The target is a protein from Cuspidothrix issatschenkoi that contains a HicB-like antitoxin domain. The binder is an antibody Fv whose heavy chain (HC) and light chain (LC) are each numbered sequentially as shown, rather than by an antibody numbering scheme.

Target sequence: MWDIISFFISKLTKLIKPSLEYYLNLQYLVTLYPDAEEGGYVAEIKDLPGCFTQGETLEEIMKNINEARELWIETAYEAGDNIPLPSEKDIINDPLAEFIGGV

Starting design: VH: QVQLQQSGAELVKPGASVKISCKASGVDLKYVSTNWVKQRPGKGLEWIGQIFPALDMKNYNGKFKGKATLTADKSSSTAYMQLSSLSSEDSAVYFCARARVVFGGGSFDYWGQGTSVTVSS VL: DIQMTQTTSSLSASLGDRVTISCRASQDVGNYLNWYQQKPDGTVKLLIYYTTKLQSGVPSRFSGSGSGTDYSLTISNLEQEDIATYFCQQNYLLRSTFGGGTKLEIK

Predicted starting complex, target first:
Amino acid sequence: MWDIISFFISKLTKLIKPSLEYYLNLQYLVTLYPDAEEGGYVAEIKDLPGCFTQGETLEEIMKNINEARELWIETAYEAGDNIPLPSEKDIINDPLAEFIGGV
Amino acid sequence: QVQLQQSGAELVKPGASVKISCKASGVDLKYVSTNWVKQRPGKGLEWIGQIFPALDMKNYNGKFKGKATLTADKSSSTAYMQLSSLSSEDSAVYFCARARVVFGGGSFDYWGQGTSVTVSS
Amino acid sequence: DIQMTQTTSSLSASLGDRVTISCRASQDVGNYLNWYQQKPDGTVKLLIYYTTKLQSGVPSRFSGSGSGTDYSLTISNLEQEDIATYFCQQNYLLRSTFGGGTKLEIK
């Protein structure tokens, strides 16, 4: 009826699933957009589709985007959905690009 | 089953205010926002704004600032939209719609039945 | 302020046809592009989200495509129940806008 090897593979897959805390501690890049119409900022985490928020000051927007990130990750984790890993770099973090980047 | 039930039709005079309710039932979905959409007779859909109680977030289409006020009661899973200083331009069907933060990037996956507001003198 | 344009306001087709409805954004919307169906009785439902993803319970004859500023909804093997108005919507960066709609009629 069922394959005993498949049963054990399923068990192993469950045991190696990262914890919620693992995902909550990942560091994601945040992109900020000034909101010319309303003032303040809109923030996006591009690696987490639909993770947007707004705030009037830089302090407020960073607090708000962190809350949105946690909610996004918690929701996806509880649903068993894929949680994308952070992208590693943008061009600004390349040491060579910064050396040349006075361009 | 997720269902959005809106309050009934409203017939009101110019200058009045109305408050439309939108009650979610079925599964209590912790991580959703409520969006409001206007549709005038024979016209398209126009986004009014959203309220996301878990994030203490509201945002509005600039066209509706001062016209619409969004509130919510988390304990009853009910969202509200108040329309003030009504004029004939506000006669429309108003929808509430749910958006999830994760699936669909905030797409409106469940819609209420619509509430007709008629402003007549 | 992102404007969504559906240049075809009305479209006639025969049962069994393949129909494509177009939608253009005034700027890149990052694939945050959704499609909705409004039936003649006024009810609205989500068909496609994030450009290509099929909403649960929607027949597989519906599909979405596109990127950047140009997006399409395709209905293969058109059925009588597909008589409706179809709206595209962008929901990028918290500010949502809808296209003007495309009314689909069966000959």
């Amino acid at each position: 009826m069922w394959d005993i090897i498949s049963f054990f593979i399923s068990k192993l897959t469950k045991l190696i699933k990262p914890s919620l805390e693992y995902y909550l501690n990942l560091q994601y890049l945040v992109t900020l957009y000034p909101d010319a119409e309303e003032g303040g900022y809109v923030a996006e985490i591009k690696d987490l589709p639909g993770c947007f928020t707004q705030g009037e000051t830089l302090e407020e927007i960073m607090k708000n985007i962190n809350e949105a990130r946690e909610l996004w990750i918690e929701t996806a984790y509880e649903a068993g959905d894929n949680i994308p890993l952070p992208s590693e770099k943008d061009i600004i973090n390349d040491p060579l690009a910064e050396f040349i980047g006075g361009v | 089953q997720v269902q959005l039930q809106q309050s009934g039709a409203e017939l009101v005079k110019p200058g009045a205010s109305v408050k439309i309710s939108c009650k979610a039932s079925g599964v209590d979905l912790k991580y959703v926002s409520t969006n409001w959409v206007k549709q005038r007779p024979g016209k398209g859909l126009e986004w009014i704004g959203q309220i996301f109680p878990a994030l203490d977030m509201k945002n509005y289409n600039g066209k509706f600032k001062g016209k619409a006020t969004l509130t919510a009661d988390k304990s009853s899973s009910t969202a509200y939209m108040q329309l003030s200083s009504l004029s004939s331009e506000d006669s429309a069907v108003y929808f509430c719609a749910r958006a999830r933060v994760v699936f669909g990037g905030g797409s409106f996956d469940y819609w209420g039945q619509g509430t007709s507001v008629t402003v007549s003198s | 302020d992102i404007q969504m344009t559906q240049t075809t306001s009305s479209l006639s087709a025969s049962l069994g046809d393949r129909v494509t409805i177009s939608c253009r954004a005034s700027q890149d919307v990052g694939n945050y592009l959704n499609w909705y169906q409004q039936k003649p009785d006024g009810t609205v439902k989500l068909l496609i989200y994030y450009t290509t993803k099929l909403q649960s319970g929607v027949p597989s004859r519906f599909s979405g495509s596109g990127s950047g500023t140009d997006y399409s909804l395709t209905i293969s093997n058109l059925e009588q129940e597909d008589i409706a108005t179809y709206f595209c919507q962008q929901n990028y960066l918290l500010r949502s806008t809808f296209g003007g709609g495309t009314k689909l009629e069966i000959k």

The site spans a helical face of the target, including L71, W72 and T75, and strands bearing Y33, V42, E44, F52, T53 and Q54. Nearby lie a loop at P49 and G50 and an acidic stretch at D35, E37 and E38. All structures and outcomes here come from computation, not measurement. Each trial is compared with the parent, the best design up to that point.

## Trial 1: HC Y31F + LC L93Y

HC Y31F + LC L93Y is predicted to weaken binding greatly, and neither mutation is kept. In the parent, HC Y31 in CDR-H1 rests on target L71 and T75, while LC L93 in CDR-L3 sits among target Y33, V42 and F52. The pair removes a hydroxyl at the first position and adds bulk at the second. The variant cannot be placed reliably on the target, and the two effects cannot be separated.

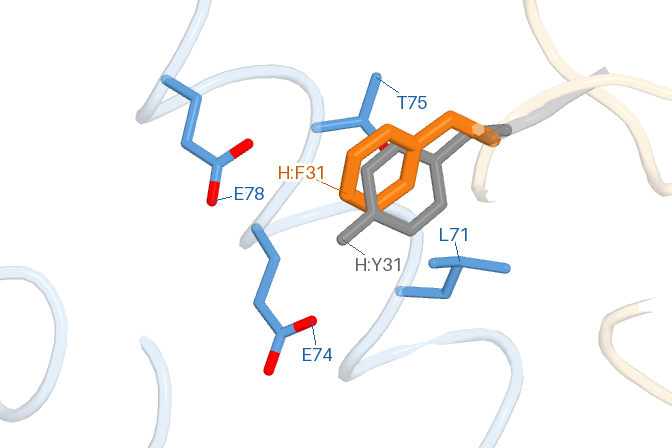
HC Y31F, with the old side chain in gray, the new one in orange, and target L71, E74, T75 and E78 in blue. Only one of the repeated predictions is pictured each time, with dashes for its possible hydrogen bonds; a bond that most other predictions lack is treated as absent in the text.

## Trial 2: LC L93V

LC L93V underperforms severely in silico and is discarded. Its modelled position is too uncertain to assign new contacts. Valine is hydrophobic but shorter than leucine and branched nearer the backbone, so it probably fails to fill the space among target Y33, V42 and F52. The tyrosine result is compatible with such a need for close fit, though it does not establish it.

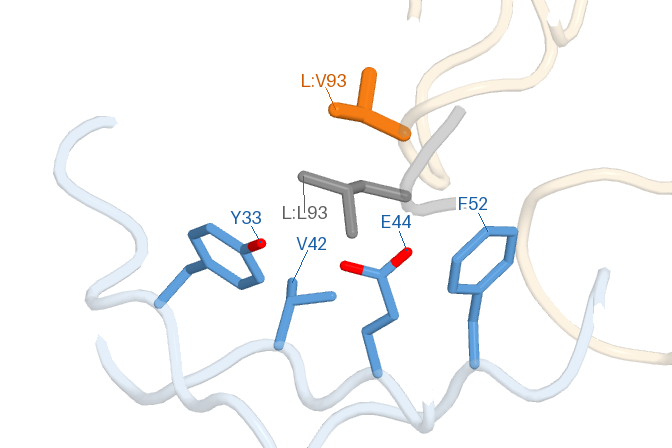
LC L93V, overlaid on the parent's pose, with target Y33, V42, E44 and F52.

## Trial 3: HC N59L

HC N59L leaves predicted binding about the same, so the parent stands. This CDR-H2 asparagine only grazes target Q54, whereas leucine lies against both E38 and Q54. Meanwhile, the backbone hydrogen bond between HC K58 and target Q54 disappears. The added packing and the lost bond may roughly cancel.

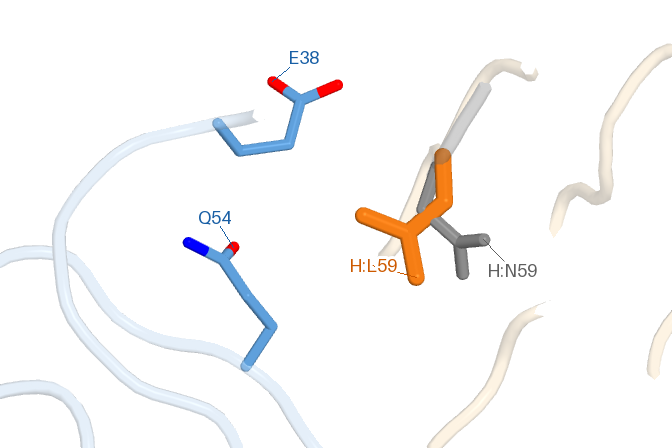
HC N59L beside target E38 and Q54.

## Trial 4: LC R95K

LC R95K performs on a par with the parent in silico and is not adopted. Arginine at this CDR-L3 position forms salt bridges with target D35 and E37, and lysine does likewise. The acidic stretch seems to accept either long, positively charged side chain.

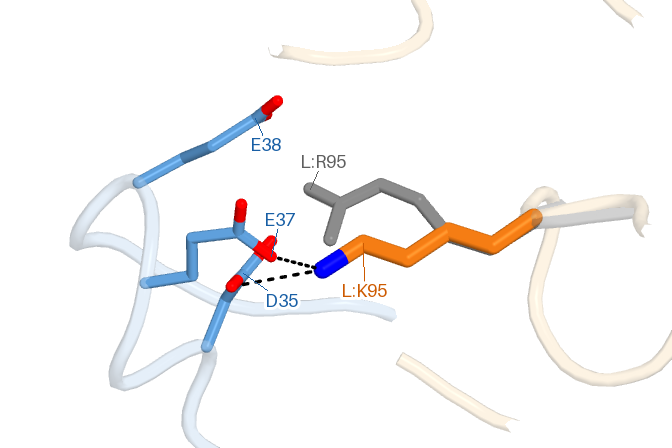
LC R95K with target D35, E37 and E38.

## Trial 5: HC Y31Q

HC Y31Q is predicted to strengthen binding, and the variant becomes the parent. Glutamine gives up the tyrosine's contact with target L71, stays against T75 and adds a hydrogen bond to E78. Its flexible amide plausibly suits this polar edge of the helix better than an aromatic ring does. Adjustments in CDR-H3 may also contribute: HC V101 now reaches target L71, and HC F103 exchanges target D81 for P49.

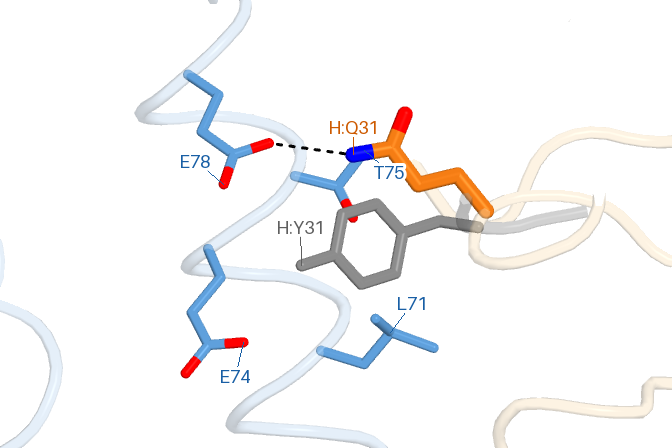
HC Y31Q near target L71, E74, T75 and E78.

## Trial 6: HC K58A

With HC K58A, predicted binding weakens sharply, and lysine is retained. The parent's CDR-H2 residue has a backbone hydrogen bond to target Q54, which alanine merely brushes. Lysine may help hold the local backbone in place. The contacts do not explain the size of the penalty, however, since HC N59L loses the same bond at no evident net cost.

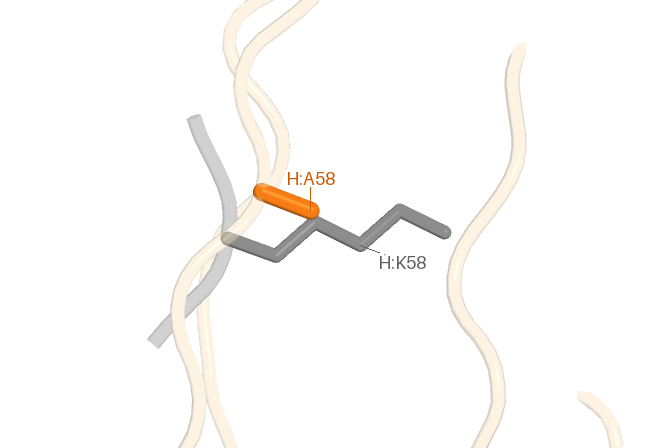
HC K58A, with no target residue near enough to be drawn.

## Trial 7: LC L94S

LC L94S underperforms the parent by a wide margin in silico and is rejected. Leucine here in CDR-L3 lies across target F52, T53 and Q54, while the serine variant yields no dependable model of the complex. A small polar side chain presumably cannot replace the nonpolar surface that leucine lays along this strand.

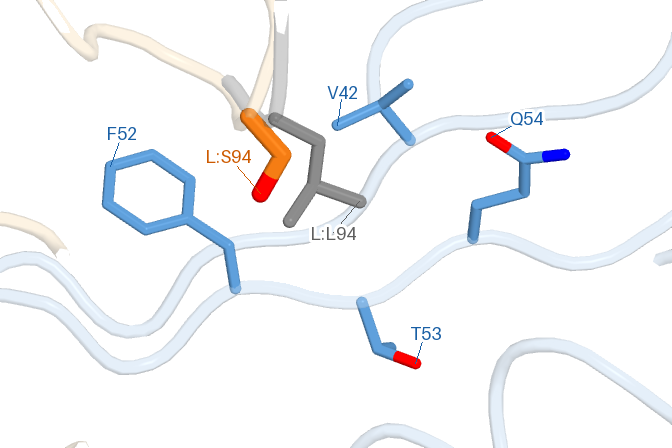
LC L94S with target V42, F52, T53 and Q54.

## Trial 8: LC Y32S

LC Y32S is predicted to weaken binding substantially, leaving the parent in place. The CDR-L1 tyrosine covers target P49, G50 and F52 and forms a hydrogen bond to the G50 backbone. With serine, the binder's placement is uncertain. Serine keeps a hydroxyl, but it likely lacks both the reach for that bond and the breadth to cover the loop.

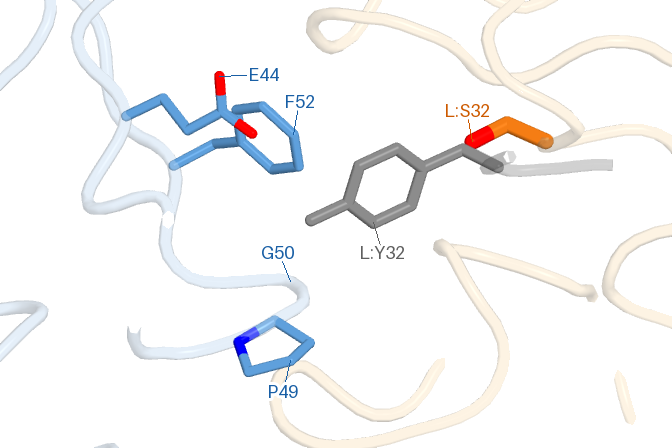
LC Y32S with target E44, P49, G50 and F52.

## Trial 9: HC N59D

HC N59D underperforms in silico and is not carried forward. The asparagine's marginal contact with target Q54 gives way to no consistent contact. Elsewhere, HC V101 leaves target W72 and HC F103 leaves P49, although LC D1 also moves away from the like-charged target E37. Since leucine is tolerated here, the likely problem is the negative charge introduced near target E38.

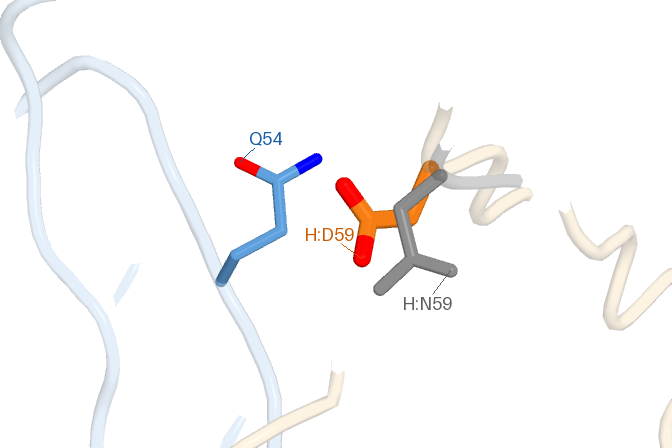
HC N59D and target Q54.

## Trial 10: LC L94R

A large weakening of binding is predicted for LC L94R, so leucine stays. Arginine forms salt bridges with target D35 and E38 and still meets Q54, but it abandons F52 and T53. LC R95 gains contact with target E38, while at the helix HC L55 loses A68 and HC V101 loses L71 and T75. The new charge pairs apparently cannot repay the lost packing.

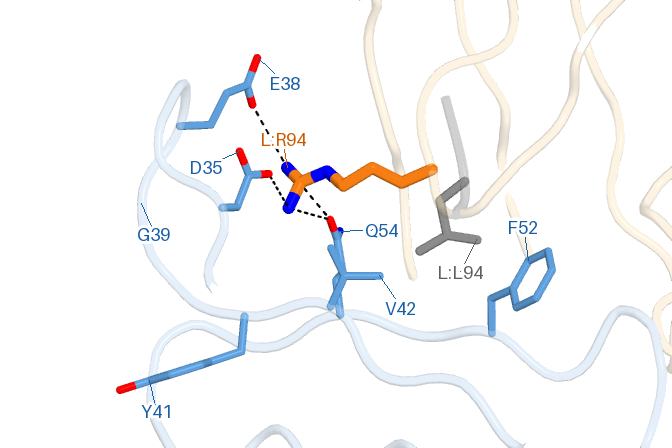
LC L94R among target residues including D35, E38, V42, F52 and Q54.

## Trial 11: LC L94V

LC L94V underperforms heavily in silico and is also set aside. Valine touches target V42, T53 and Q54 but misses F52. LC R95 gains a salt bridge to target E38, yet HC F52, L55 and V101 lose interactions with target L71, A68 and W72, respectively. Together, the serine, arginine and valine results suggest that leucine's fit against target F52 helps seat the whole Fv.

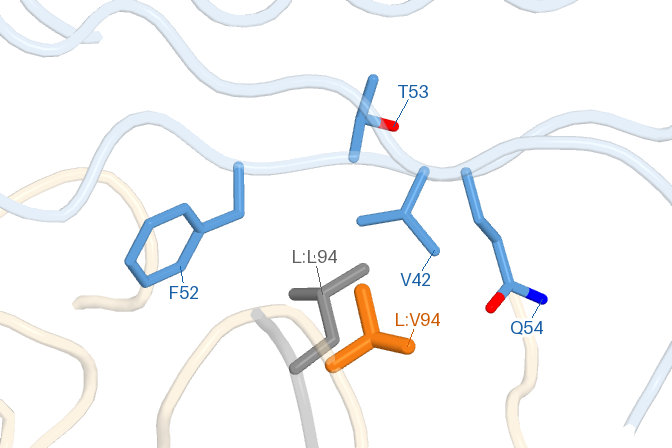
LC L94V with target V42, F52, T53 and Q54.

## Trial 12: HC M57Q + HC V102G

HC M57Q + HC V102G outperforms the parent in silico, and both mutations are carried forward. In CDR-H2, methionine only skims target T53 and Q54, whereas glutamine forms a hydrogen bond to T53. In CDR-H3, glycine gives up the valine's packing against target T75 and A76 and takes over from HC V101 the backbone hydrogen bond to target W72. The gain could reflect the new polar partner for T53, a more pliable loop, or both, as neither mutation is tested alone.

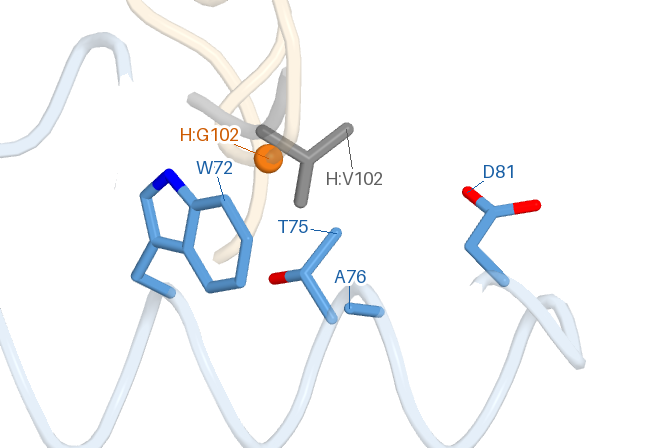
HC V102G with target W72, T75, A76 and D81.

## Trial 13: HC Q31N + HC V101R

HC Q31N + HC V101R is predicted to weaken binding severely, and the parent is unchanged. The shorter asparagine contacts target L71 and T75 and hydrogen bonds to T75 instead of E78. Arginine trades the valine's contacts with target L71 and W72 for A76 and a salt bridge to D81, keeping T75. HC G102 also loses its bond to target W72, and HC F103 its contact with P49. Displacement of CDR-H3 is a plausible cause, but either mutation may be responsible.

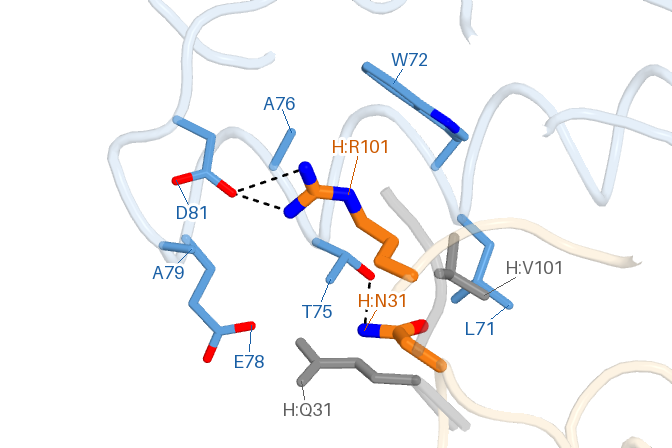
HC Q31N + HC V101R with target residues including L71, W72, T75, E78 and D81.

## Trial 14: HC F52V + LC Y50K

HC F52V + LC Y50K greatly underperforms in silico and is dropped. HC F52 in CDR-H2 leans on target L71, which valine scarcely reaches. At LC position 50 in CDR-L2, tyrosine and lysine alike make only glancing contact with target P49. The binder shifts, breaking the HC L55 contact with target A68, the framework HC K65 salt bridge to E38 and the HC G102 bond to W72. Loss of the ring against L71 is the more visible explanation, but the lysine cannot be excluded.

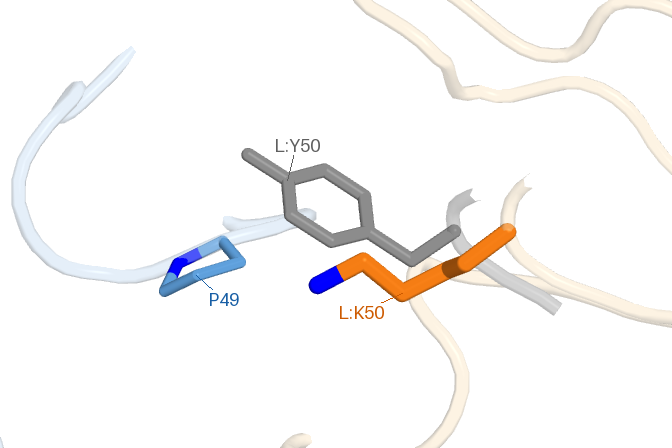
LC Y50K near target P49.

## Trial 15: LC Y32V

For LC Y32V, binding is predicted to be much weaker, and tyrosine is kept. Valine makes no lasting contact with the target, forfeiting the packing on P49, G50 and F52 and the bond to G50. HC F103 moves from target P49 to D81, HC V101 loses T75, and LC D1 loses a backbone hydrogen bond to E37. As neither serine nor valine substitutes, the position appears to need the tyrosine's size and reach.

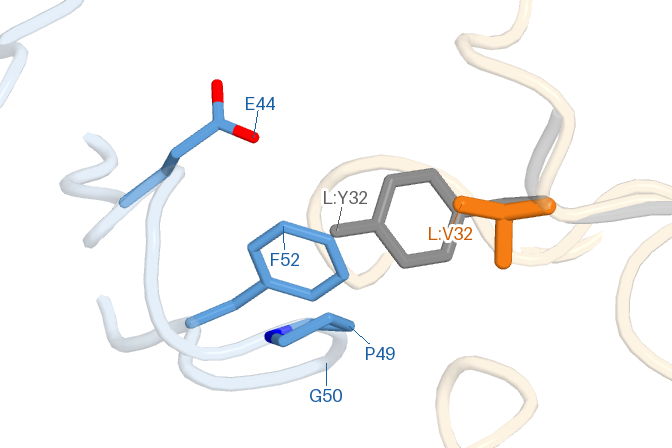
LC Y32V with target E44, P49, G50 and F52.

## Trial 16: HC S107G

HC S107G is predicted to strengthen binding and is adopted. Neither serine nor glycine at this CDR-H3 position keeps contact with the target, so direct contacts do not explain the gain. Glycine may allow the loop a more favorable backbone conformation.

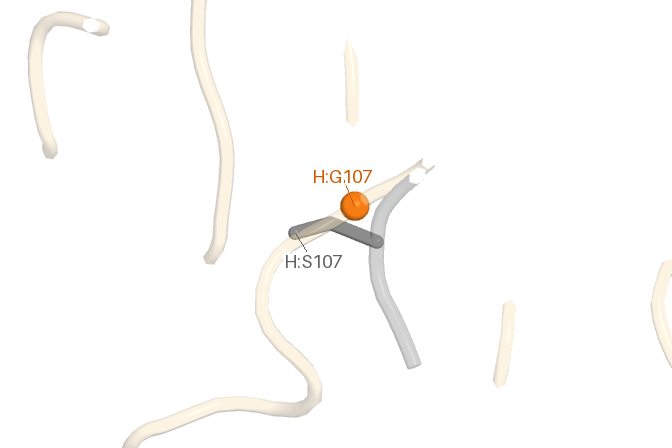
HC S107G, with no target residue close enough to appear.

## The resulting design

The best design carries HC Y31Q + M57Q + V102G + S107G with an unchanged LC, and it far outperforms the starting design in silico.

Final design: VH: QVQLQQSGAELVKPGASVKISCKASGVDLKQVSTNWVKQRPGKGLEWIGQIFPALDQKNYNGKFKGKATLTADKSSSTAYMQLSSLSSEDSAVYFCARARVGFGGGGFDYWGQGTSVTVSS VL: DIQMTQTTSSLSASLGDRVTISCRASQDVGNYLNWYQQKPDGTVKLLIYYTTKLQSGVPSRFSGSGSGTDYSLTISNLEQEDIATYFCQQNYLLRSTFGGGTKLEIK

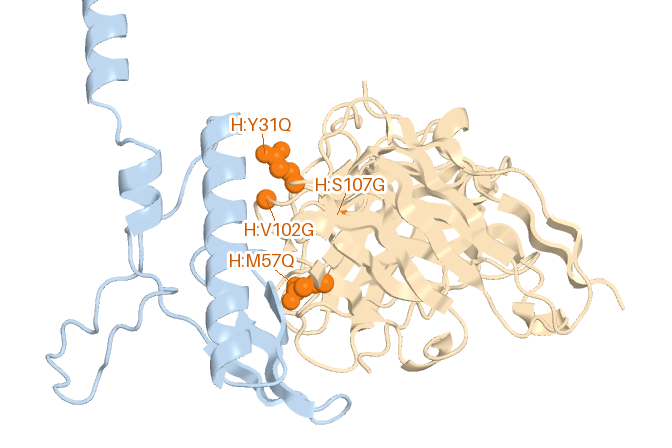
The final complex, with the target in pale blue, the binder in pale orange and side chains that differ from the start as orange spheres.

The final interface is modelled with confidence. Around target F52, the predictions favor closely fitted side chains: leucine at LC 93 and 94, and tyrosine at LC 32, which also bonds to the target G50 backbone. LC Y92, never varied, joins this cluster and hydrogen bonds to target E44. At LC 95, either arginine or lysine suits target D35 and E37.

On the helix, the favored design places hydrophobic HC F52, L55 and V101 around target L71. Glutamines at HC 31 and 57 supply hydrogen bonds to target E78 and T53. A glycine-rich CDR-H3 offers backbone bonds from HC G102 to target W72 and from HC G104 to P49, with HC F103 resting on both target residues. The support for HC Q57 and G102 applies only to the pair.

The predictions argue against shrinking LC Y32, L93 or L94, trimming HC K58 to alanine, or placing an acid at HC 59. They also disfavor trading fitted hydrophobic packing for new salt bridges, even on a surface with so many acidic partners.